# Reading an antibody's grip on a DUF2188 domain

## The surface the binder covers

The target is a DUF2188 domain-containing protein from Modestobacter. Every structure here is modelled, and every verdict on binding comes from computation, not from the bench.

Target sequence: MAERHDIHVVPHDHEGWLVRRENQDEPIGNYATQAEAEEAGRTIAKEEKVELFVHSHTGQIRDRSTYGHDPRNIPG

The binder is an antibody Fv with a heavy chain (HC) and a light chain (LC), each numbered sequentially. It covers a mixed surface. Target H8, R20 and F53 lie on strands, while target D13, H14, E22, D25 and T58 sit in loops. Charge is plentiful, with greasy patches at target P27 and I61.

Starting design, HC then LC: VH: EVQLVESGGGLVKPGGSLKLSCTASGFTFSLYPMSWVRQTPEKRLEWVAFINPVGSDKYYPDTVKGRFTISRDNAENTLYLQMSSLKSEDTAIYYCAREDLSAFKYWGLGTTLTVSS VL: DIQMTQSPSSLSASLGGRVTITCKASQDNFLNFAWYQHKPGKGPRLLIHYVERLQPGIPSRFSGSGSGRDYSFSISNLEPEDVATYYCLQHDDLFSFGAGTKLELK

In the starting model, HC Y32 and HC D100 reach target R20, HC D57 holds target H14, and LC R53 pairs with target acids D6, E22 and E51. This is the first current lead.

## CDR-H3 and CDR-L1

Problem: Does HC L101->F + LC F30->W favour binding or disfavour it?

Solution: It is predicted to favour it, and the design becomes the current lead. HC L101 touches target H8, R20 and E22; F101 adds V10 and H55. LC F30 covers target I61 and R62; W30 extends to D63 and R64. Larger aromatic faces probably bury more surface, though the two mutations cannot be separated.

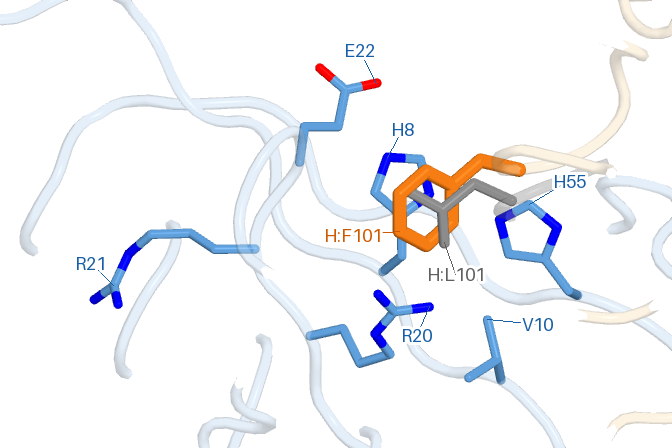
HC L101->F near target H8, V10, R20, R21, E22 and H55, with the old side chain gray, the new one orange and target residues blue. Here and below, any dashes link polar atoms that lie close in one sampled model; the text goes by what most predictions agree on, which may be fewer bonds.

Problem: What's the binding outcome of HC E99->Q + HC D100->Y?

Solution: A predicted reduction, so the current lead stays. HC E99 only grazes target G59, whereas Q99 hydrogen-bonds to the backbone of target T58. HC D100 has no steady contact; Y100 gains a hydrogen bond to target N23. Meanwhile HC F101 loses its contact with target R20. The bulky tyrosine may disturb its neighbour, which would offset the new bonds.

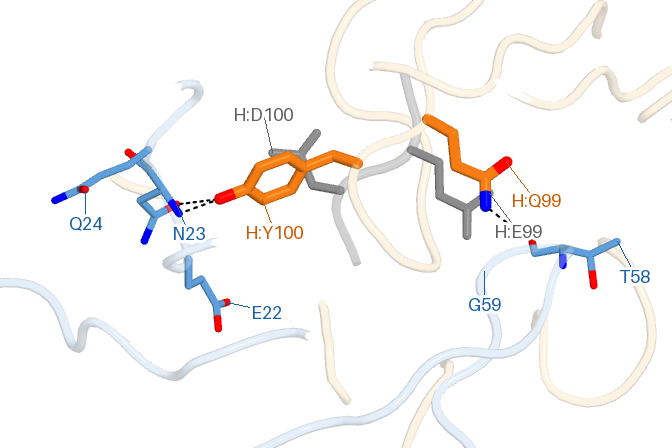
HC E99->Q + HC D100->Y near target E22, N23, Q24, T58 and G59.

Problem: Would HC L31->K + HC F101->Y strengthen how the binder grips the target?

Solution: No, the computed grip weakens greatly, and the lead is unchanged. HC L31 rests against target D25 and P27; K31 leaves both for L18. Y101 keeps all of F101's contacts and adds a hydrogen bond to the backbone of target R21. Trading a greasy side chain for a charged one beside P27 may hurt, but the contacts don't explain so large a loss.

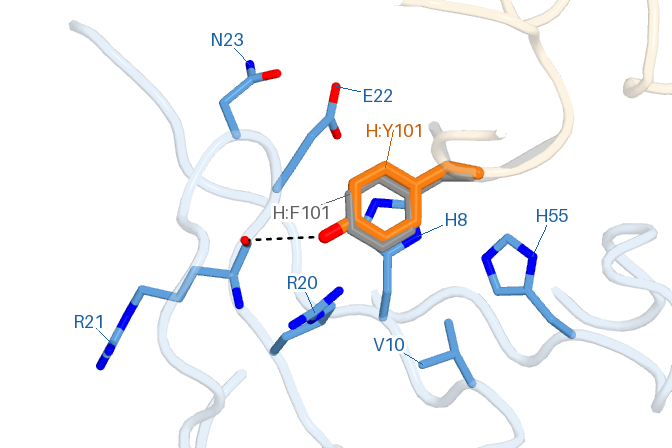
HC F101->Y near target H8, V10, R20, R21, E22, N23 and H55.

Problem: Will the target be bound less tightly after HC V54->T + HC E99->Q + LC W30->K + LC E52->S?

Solution: Yes, less tightly by prediction, and the lead stands. HC T54 keeps V54's contact with target D13 and adds H12, and HC Q99 again bonds to the T58 backbone. LC S52, where E52 had no steady contact, merely brushes target P75. LC W30 covers target I61, R62, D63 and R64; K30 holds none of them steadily. A likely reason is that lysine gives up aromatic packing and brings positive charge towards two arginines.

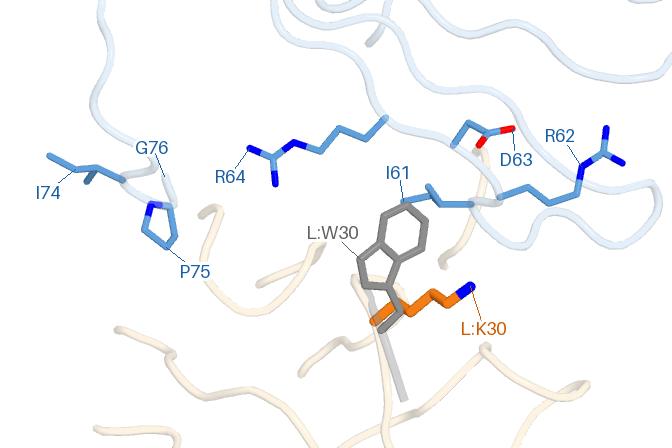
LC W30->K near target I61, R62, D63, R64, I74, P75 and G76.

## CDR-L3 and CDR-H1

Problem: Is complex formation with the target favoured or disfavoured by HC V54->T + HC E99->Q + HC A103->S + LC H91->N?

Solution: Favoured, the model predicts, and all four mutations enter the current lead. HC T54 still touches target D13, and HC Q99 reaches the T58 backbone where E99 only grazed G59. HC position 103 has no steady contact before or after. LC H91 lies against target Q60; N91 keeps that contact and adds hydrogen bonds from both backbone and side chain. Polar asparagine plausibly suits polar Q60, but the gain belongs to the set.

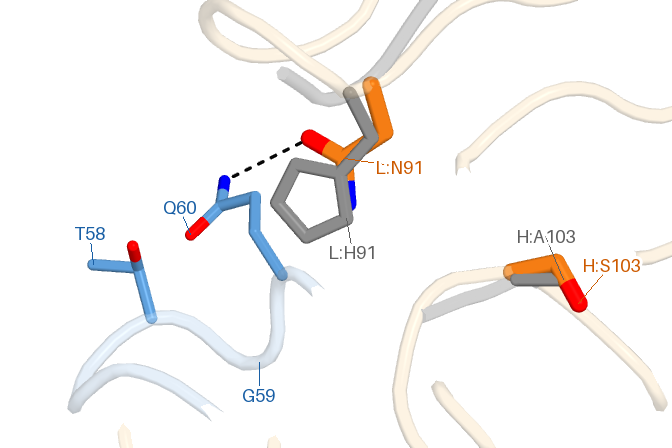
LC H91->N + HC A103->S near target T58, G59 and Q60.

Problem: Could HC Y32->E + LC W30->K cost the binder some of its grip on the target?

Solution: Yes, the grip is predicted to loosen greatly; the lead stays. HC Y32 hydrogen-bonds to and packs against target R20 and D25. E32 forms a salt bridge with R20 but puts like charge near D25. LC K30 again lacks the steady contacts W30 makes with target I61 to R64. Repulsion at D25 and the missing aromatic surface may both contribute.

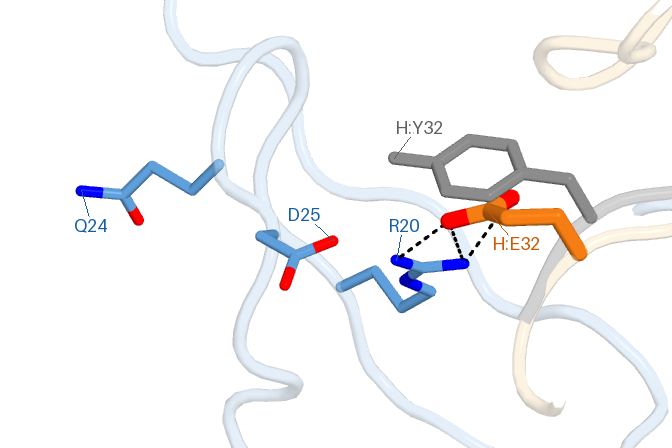
HC Y32->E near target R20, Q24 and D25.

Problem: Does HC S102->P + LC W30->F favour binding or disfavour it?

Solution: It strongly disfavours it, by prediction, and the lead is kept. HC S102 lightly meets target G59, Q60 and I61; P102 sits firmly on I61. LC F30 keeps W30's contacts with target I61 and R62 but drops D63 and R64. HC F101 also loses target H8 and R20. Rigid proline may shift the loop that carries F101, though the pair isn't separated.

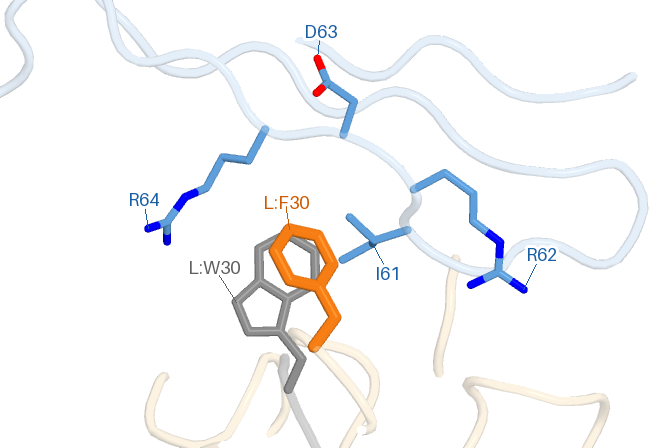
LC W30->F near target I61, R62, D63 and R64.

Problem: What's the binding outcome of HC Y32->E + HC P33->L?

Solution: A predicted improvement, and both mutations join the current lead. HC E32 swaps Y32's contacts with target R20 and D25 for a salt bridge with R20. HC P33 has no steady contact; L33 lies against target P11. Nearby, HC P53 now meets target P11 and H12, and HC T54 pairs backbone to backbone with H12. These outweigh lost HC T28 bonds to D25, perhaps because leucine adds greasy contact at P11.

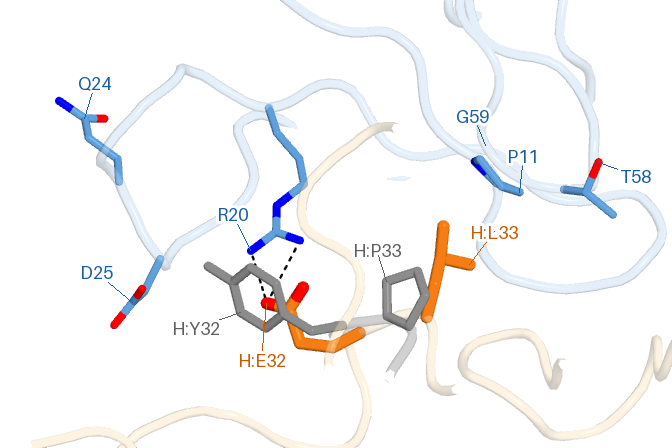
HC Y32->E + HC P33->L near target P11, R20, Q24, D25, T58 and G59.

## CDR-H2 and its neighbours

Problem: Would HC T54->V + LC W30->F + LC V51->I + LC D92->N strengthen how the binder grips the target?

Solution: No, binding is expected to stay roughly where it was, and the lead is retained. HC V54 keeps T54's backbone pairing with target H12 and its contacts with H12 and D13. LC F30 keeps target I61 and D63 but loses W30's reach to R62 and R64. LC position 51 has no steady contact either way. LC N92 keeps D92's backbone hydrogen bond to target R62 and adds another. LC N91, however, loses its side-chain bond to Q60. Small gains and losses seem to cancel.

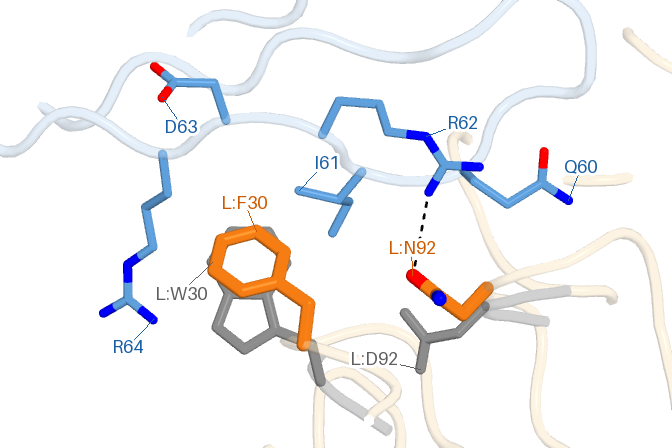
LC W30->F + LC D92->N near target Q60, I61, R62, D63 and R64.

Problem: Will the target be bound less tightly after HC L33->I + HC Y59->F?

Solution: Yes, far less tightly by prediction; the lead stays. HC L33 lies on target P11, while I33 only skims H57, T58 and G59. HC F59 keeps Y59's contact with target T58. HC P53 also leaves P11, and HC T54 loses H12. Isoleucine's weak replacement contacts are a plausible reason.

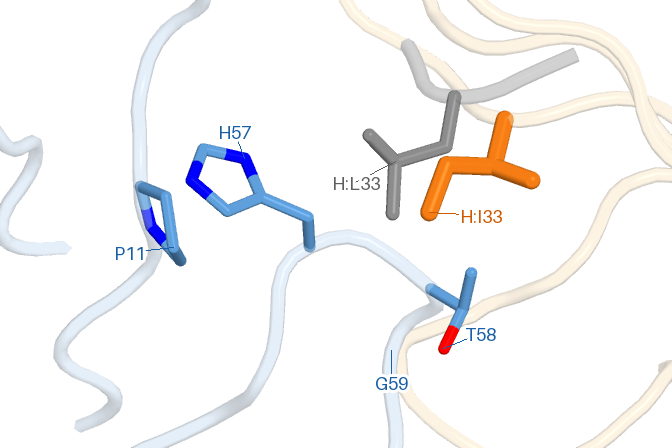
HC L33->I near target P11, H57, T58 and G59.

Problem: Is complex formation with the target favoured or disfavoured by HC L33->F + HC T54->K?

Solution: Neither; predicted formation is about unchanged, and the lead remains. HC F33 gives up L33's contact with target P11 but lies against T58 and G59. HC K54 trades T54's pairing with target H12 for a backbone hydrogen bond to D13 and a salt bridge with E15. New aromatic and charged contacts may repay those lost.

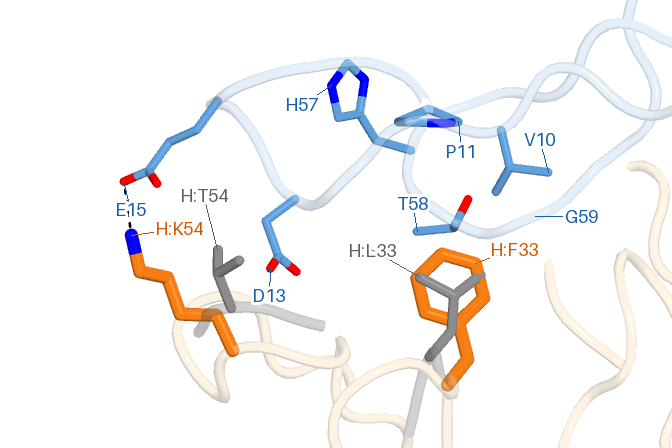
HC T54->K + HC L33->F near target V10, P11, D13, E15, H57, T58 and G59.

Problem: Could HC D57->E + HC S102->V cost the binder some of its grip on the target?

Solution: Yes, the grip is predicted to loosen, so the lead stays. HC E57 keeps D57's hydrogen bond to target H14 and also touches H57. HC V102 settles on target I61, which S102 only skims. Yet HC T54 loses its pairing with H12, and HC S56 its bond to the H14 backbone. The longer glutamate may crowd this edge, though valine could share the blame.

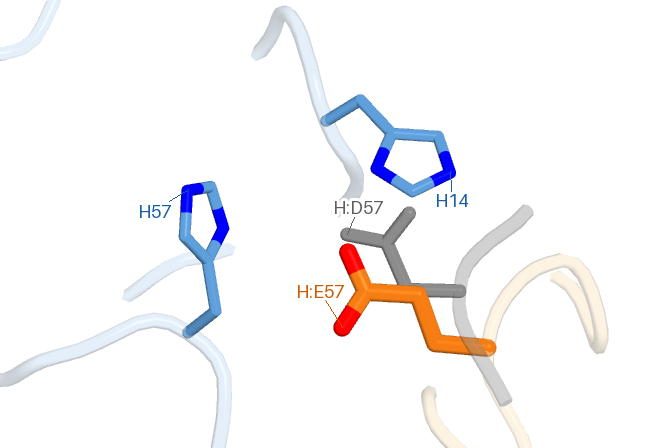
HC D57->E near target H14 and H57.

Problem: Does HC T54->I + LC L31->F favour binding or disfavour it?

Solution: It is predicted to disfavour it strongly, and the lead holds. HC T54 pairs with target H12 and touches D13; I54 keeps only D13. LC L31 lightly meets target F53, I61 and R64, and F31 packs fully against all three. The unreplaced loss at H12 may matter more than the added aromatic contact.

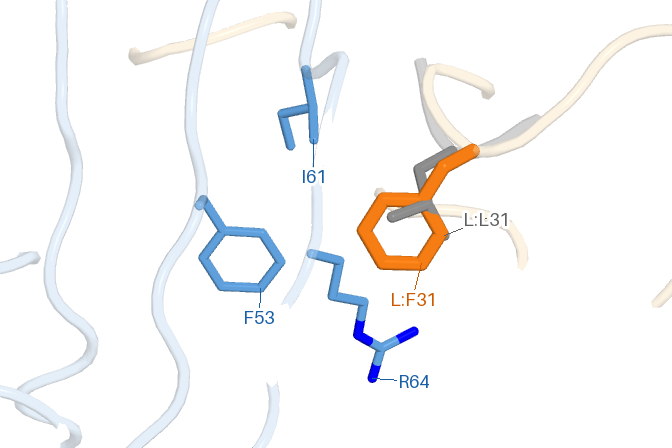
LC L31->F near target F53, I61 and R64.

## CDR-H3 beside CDR-H2 and CDR-L1

Problem: What's the binding outcome of HC L33->Y + HC D57->S + HC S102->L + LC L94->A?

Solution: A large predicted reduction; the lead is unchanged. In the lead, HC L33 meets target P11, HC D57 bonds to H14, HC S102 skims H55 and G59 to I61, and LC L94 covers T58. The new complex isn't modelled reliably enough to read its contacts, so the cause stays open.

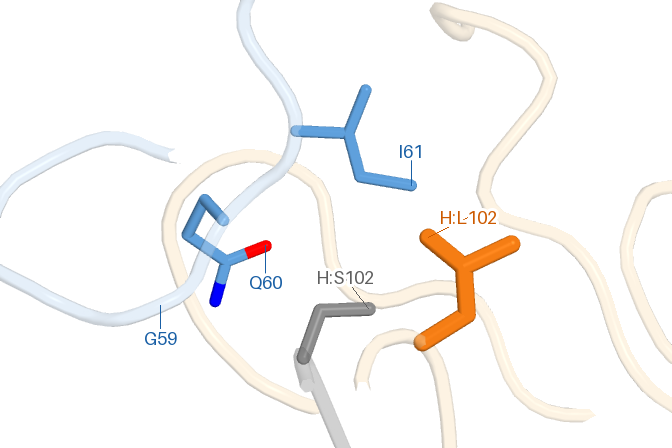
HC S102->L near target G59, Q60 and I61.

Problem: Would HC S102->D + LC L31->Q strengthen how the binder grips the target?

Solution: No, predicted binding stays about level, and the lead is kept. HC D102 rests on target I61, which S102 only skims. LC Q31 loses L31's light contacts with target F53, I61 and R64. HC F101 gains target R20 but loses H55. Since L31's contacts were slight, losing them may cost little.

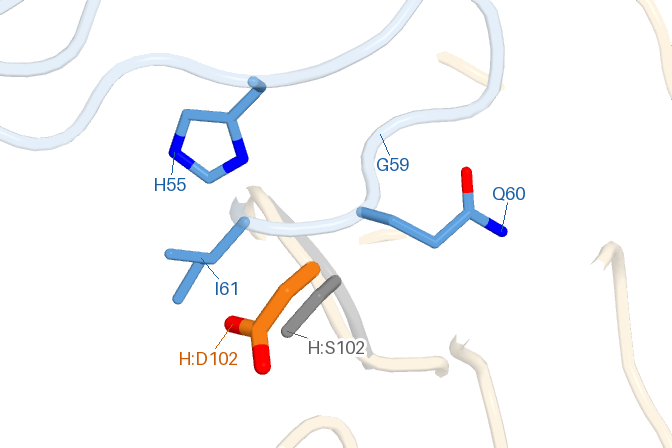
HC S102->D near target H55, G59, Q60 and I61.

Problem: Will the target be bound less tightly after HC D57->E + HC F101->L?

Solution: Yes, far less tightly by prediction, and the lead stays. HC E57 bonds to target H57 instead of D57's partner, H14. HC L101 keeps F101's contacts with target H8, E22 and H55 but loses V10. HC L33 and P53 also leave P11. Losing aromatic surface at 101 is a likely factor, alongside the shift at 57.

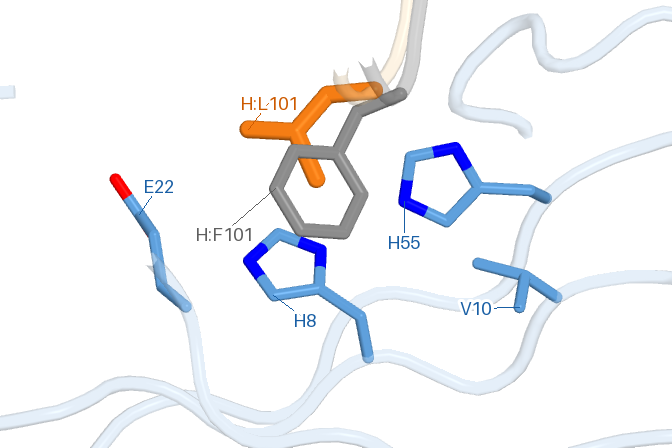
HC F101->L near target H8, V10, E22 and H55.

## The complete interface

The best design overall is the one that introduced HC Y32->E + HC P33->L. It also carries HC V54->T, E99->Q, L101->F and A103->S, with LC F30->W and H91->N. It is predicted to bind far better than the starting design.

Final design, HC then LC: VH: EVQLVESGGGLVKPGGSLKLSCTASGFTFSLELMSWVRQTPEKRLEWVAFINPTGSDKYYPDTVKGRFTISRDNAENTLYLQMSSLKSEDTAIYYCARQDFSSFKYWGLGTTLTVSS VL: DIQMTQSPSSLSASLGGRVTITCKASQDNWLNFAWYQHKPGKGPRLLIHYVERLQPGIPSRFSGSGSGRDYSFSISNLEPEDVATYYCLQNDDLFSFGAGTKLELK

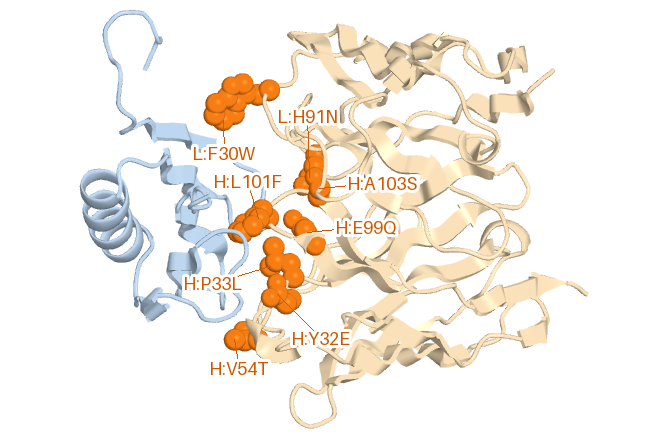
The whole final complex, with the target pale blue, the binder pale orange and side chains that differ from the start as orange spheres.

## What this target wants from a binder

The predictions favour an aromatic side chain at HC 101, with phenylalanine best, against target H8, V10, E22 and H55. They favour tryptophan at LC 30, along target I61 to R64. Phenylalanine there holds level in one set and falls in another, while lysine appears only in losing sets.

An acid at HC 32 can pair with target R20, provided its partners suit it. HC 33 wants leucine on target P11; phenylalanine is tolerated alongside K54, while isoleucine and tyrosine come with large losses. Threonine or valine at HC 54 keeps the pairing with target H12, and aspartate at HC 57 holds H14.

Polar side chains fit at HC 99 and LC 91, facing target T58 and Q60, though their separate worth is untested. At HC 102, serine or aspartate looks safer than proline, valine or leucine. Best avoided are positive charge at LC 30 and changes that pull HC 57 away from H14. Because most mutations were tried together, these are leanings rather than rules.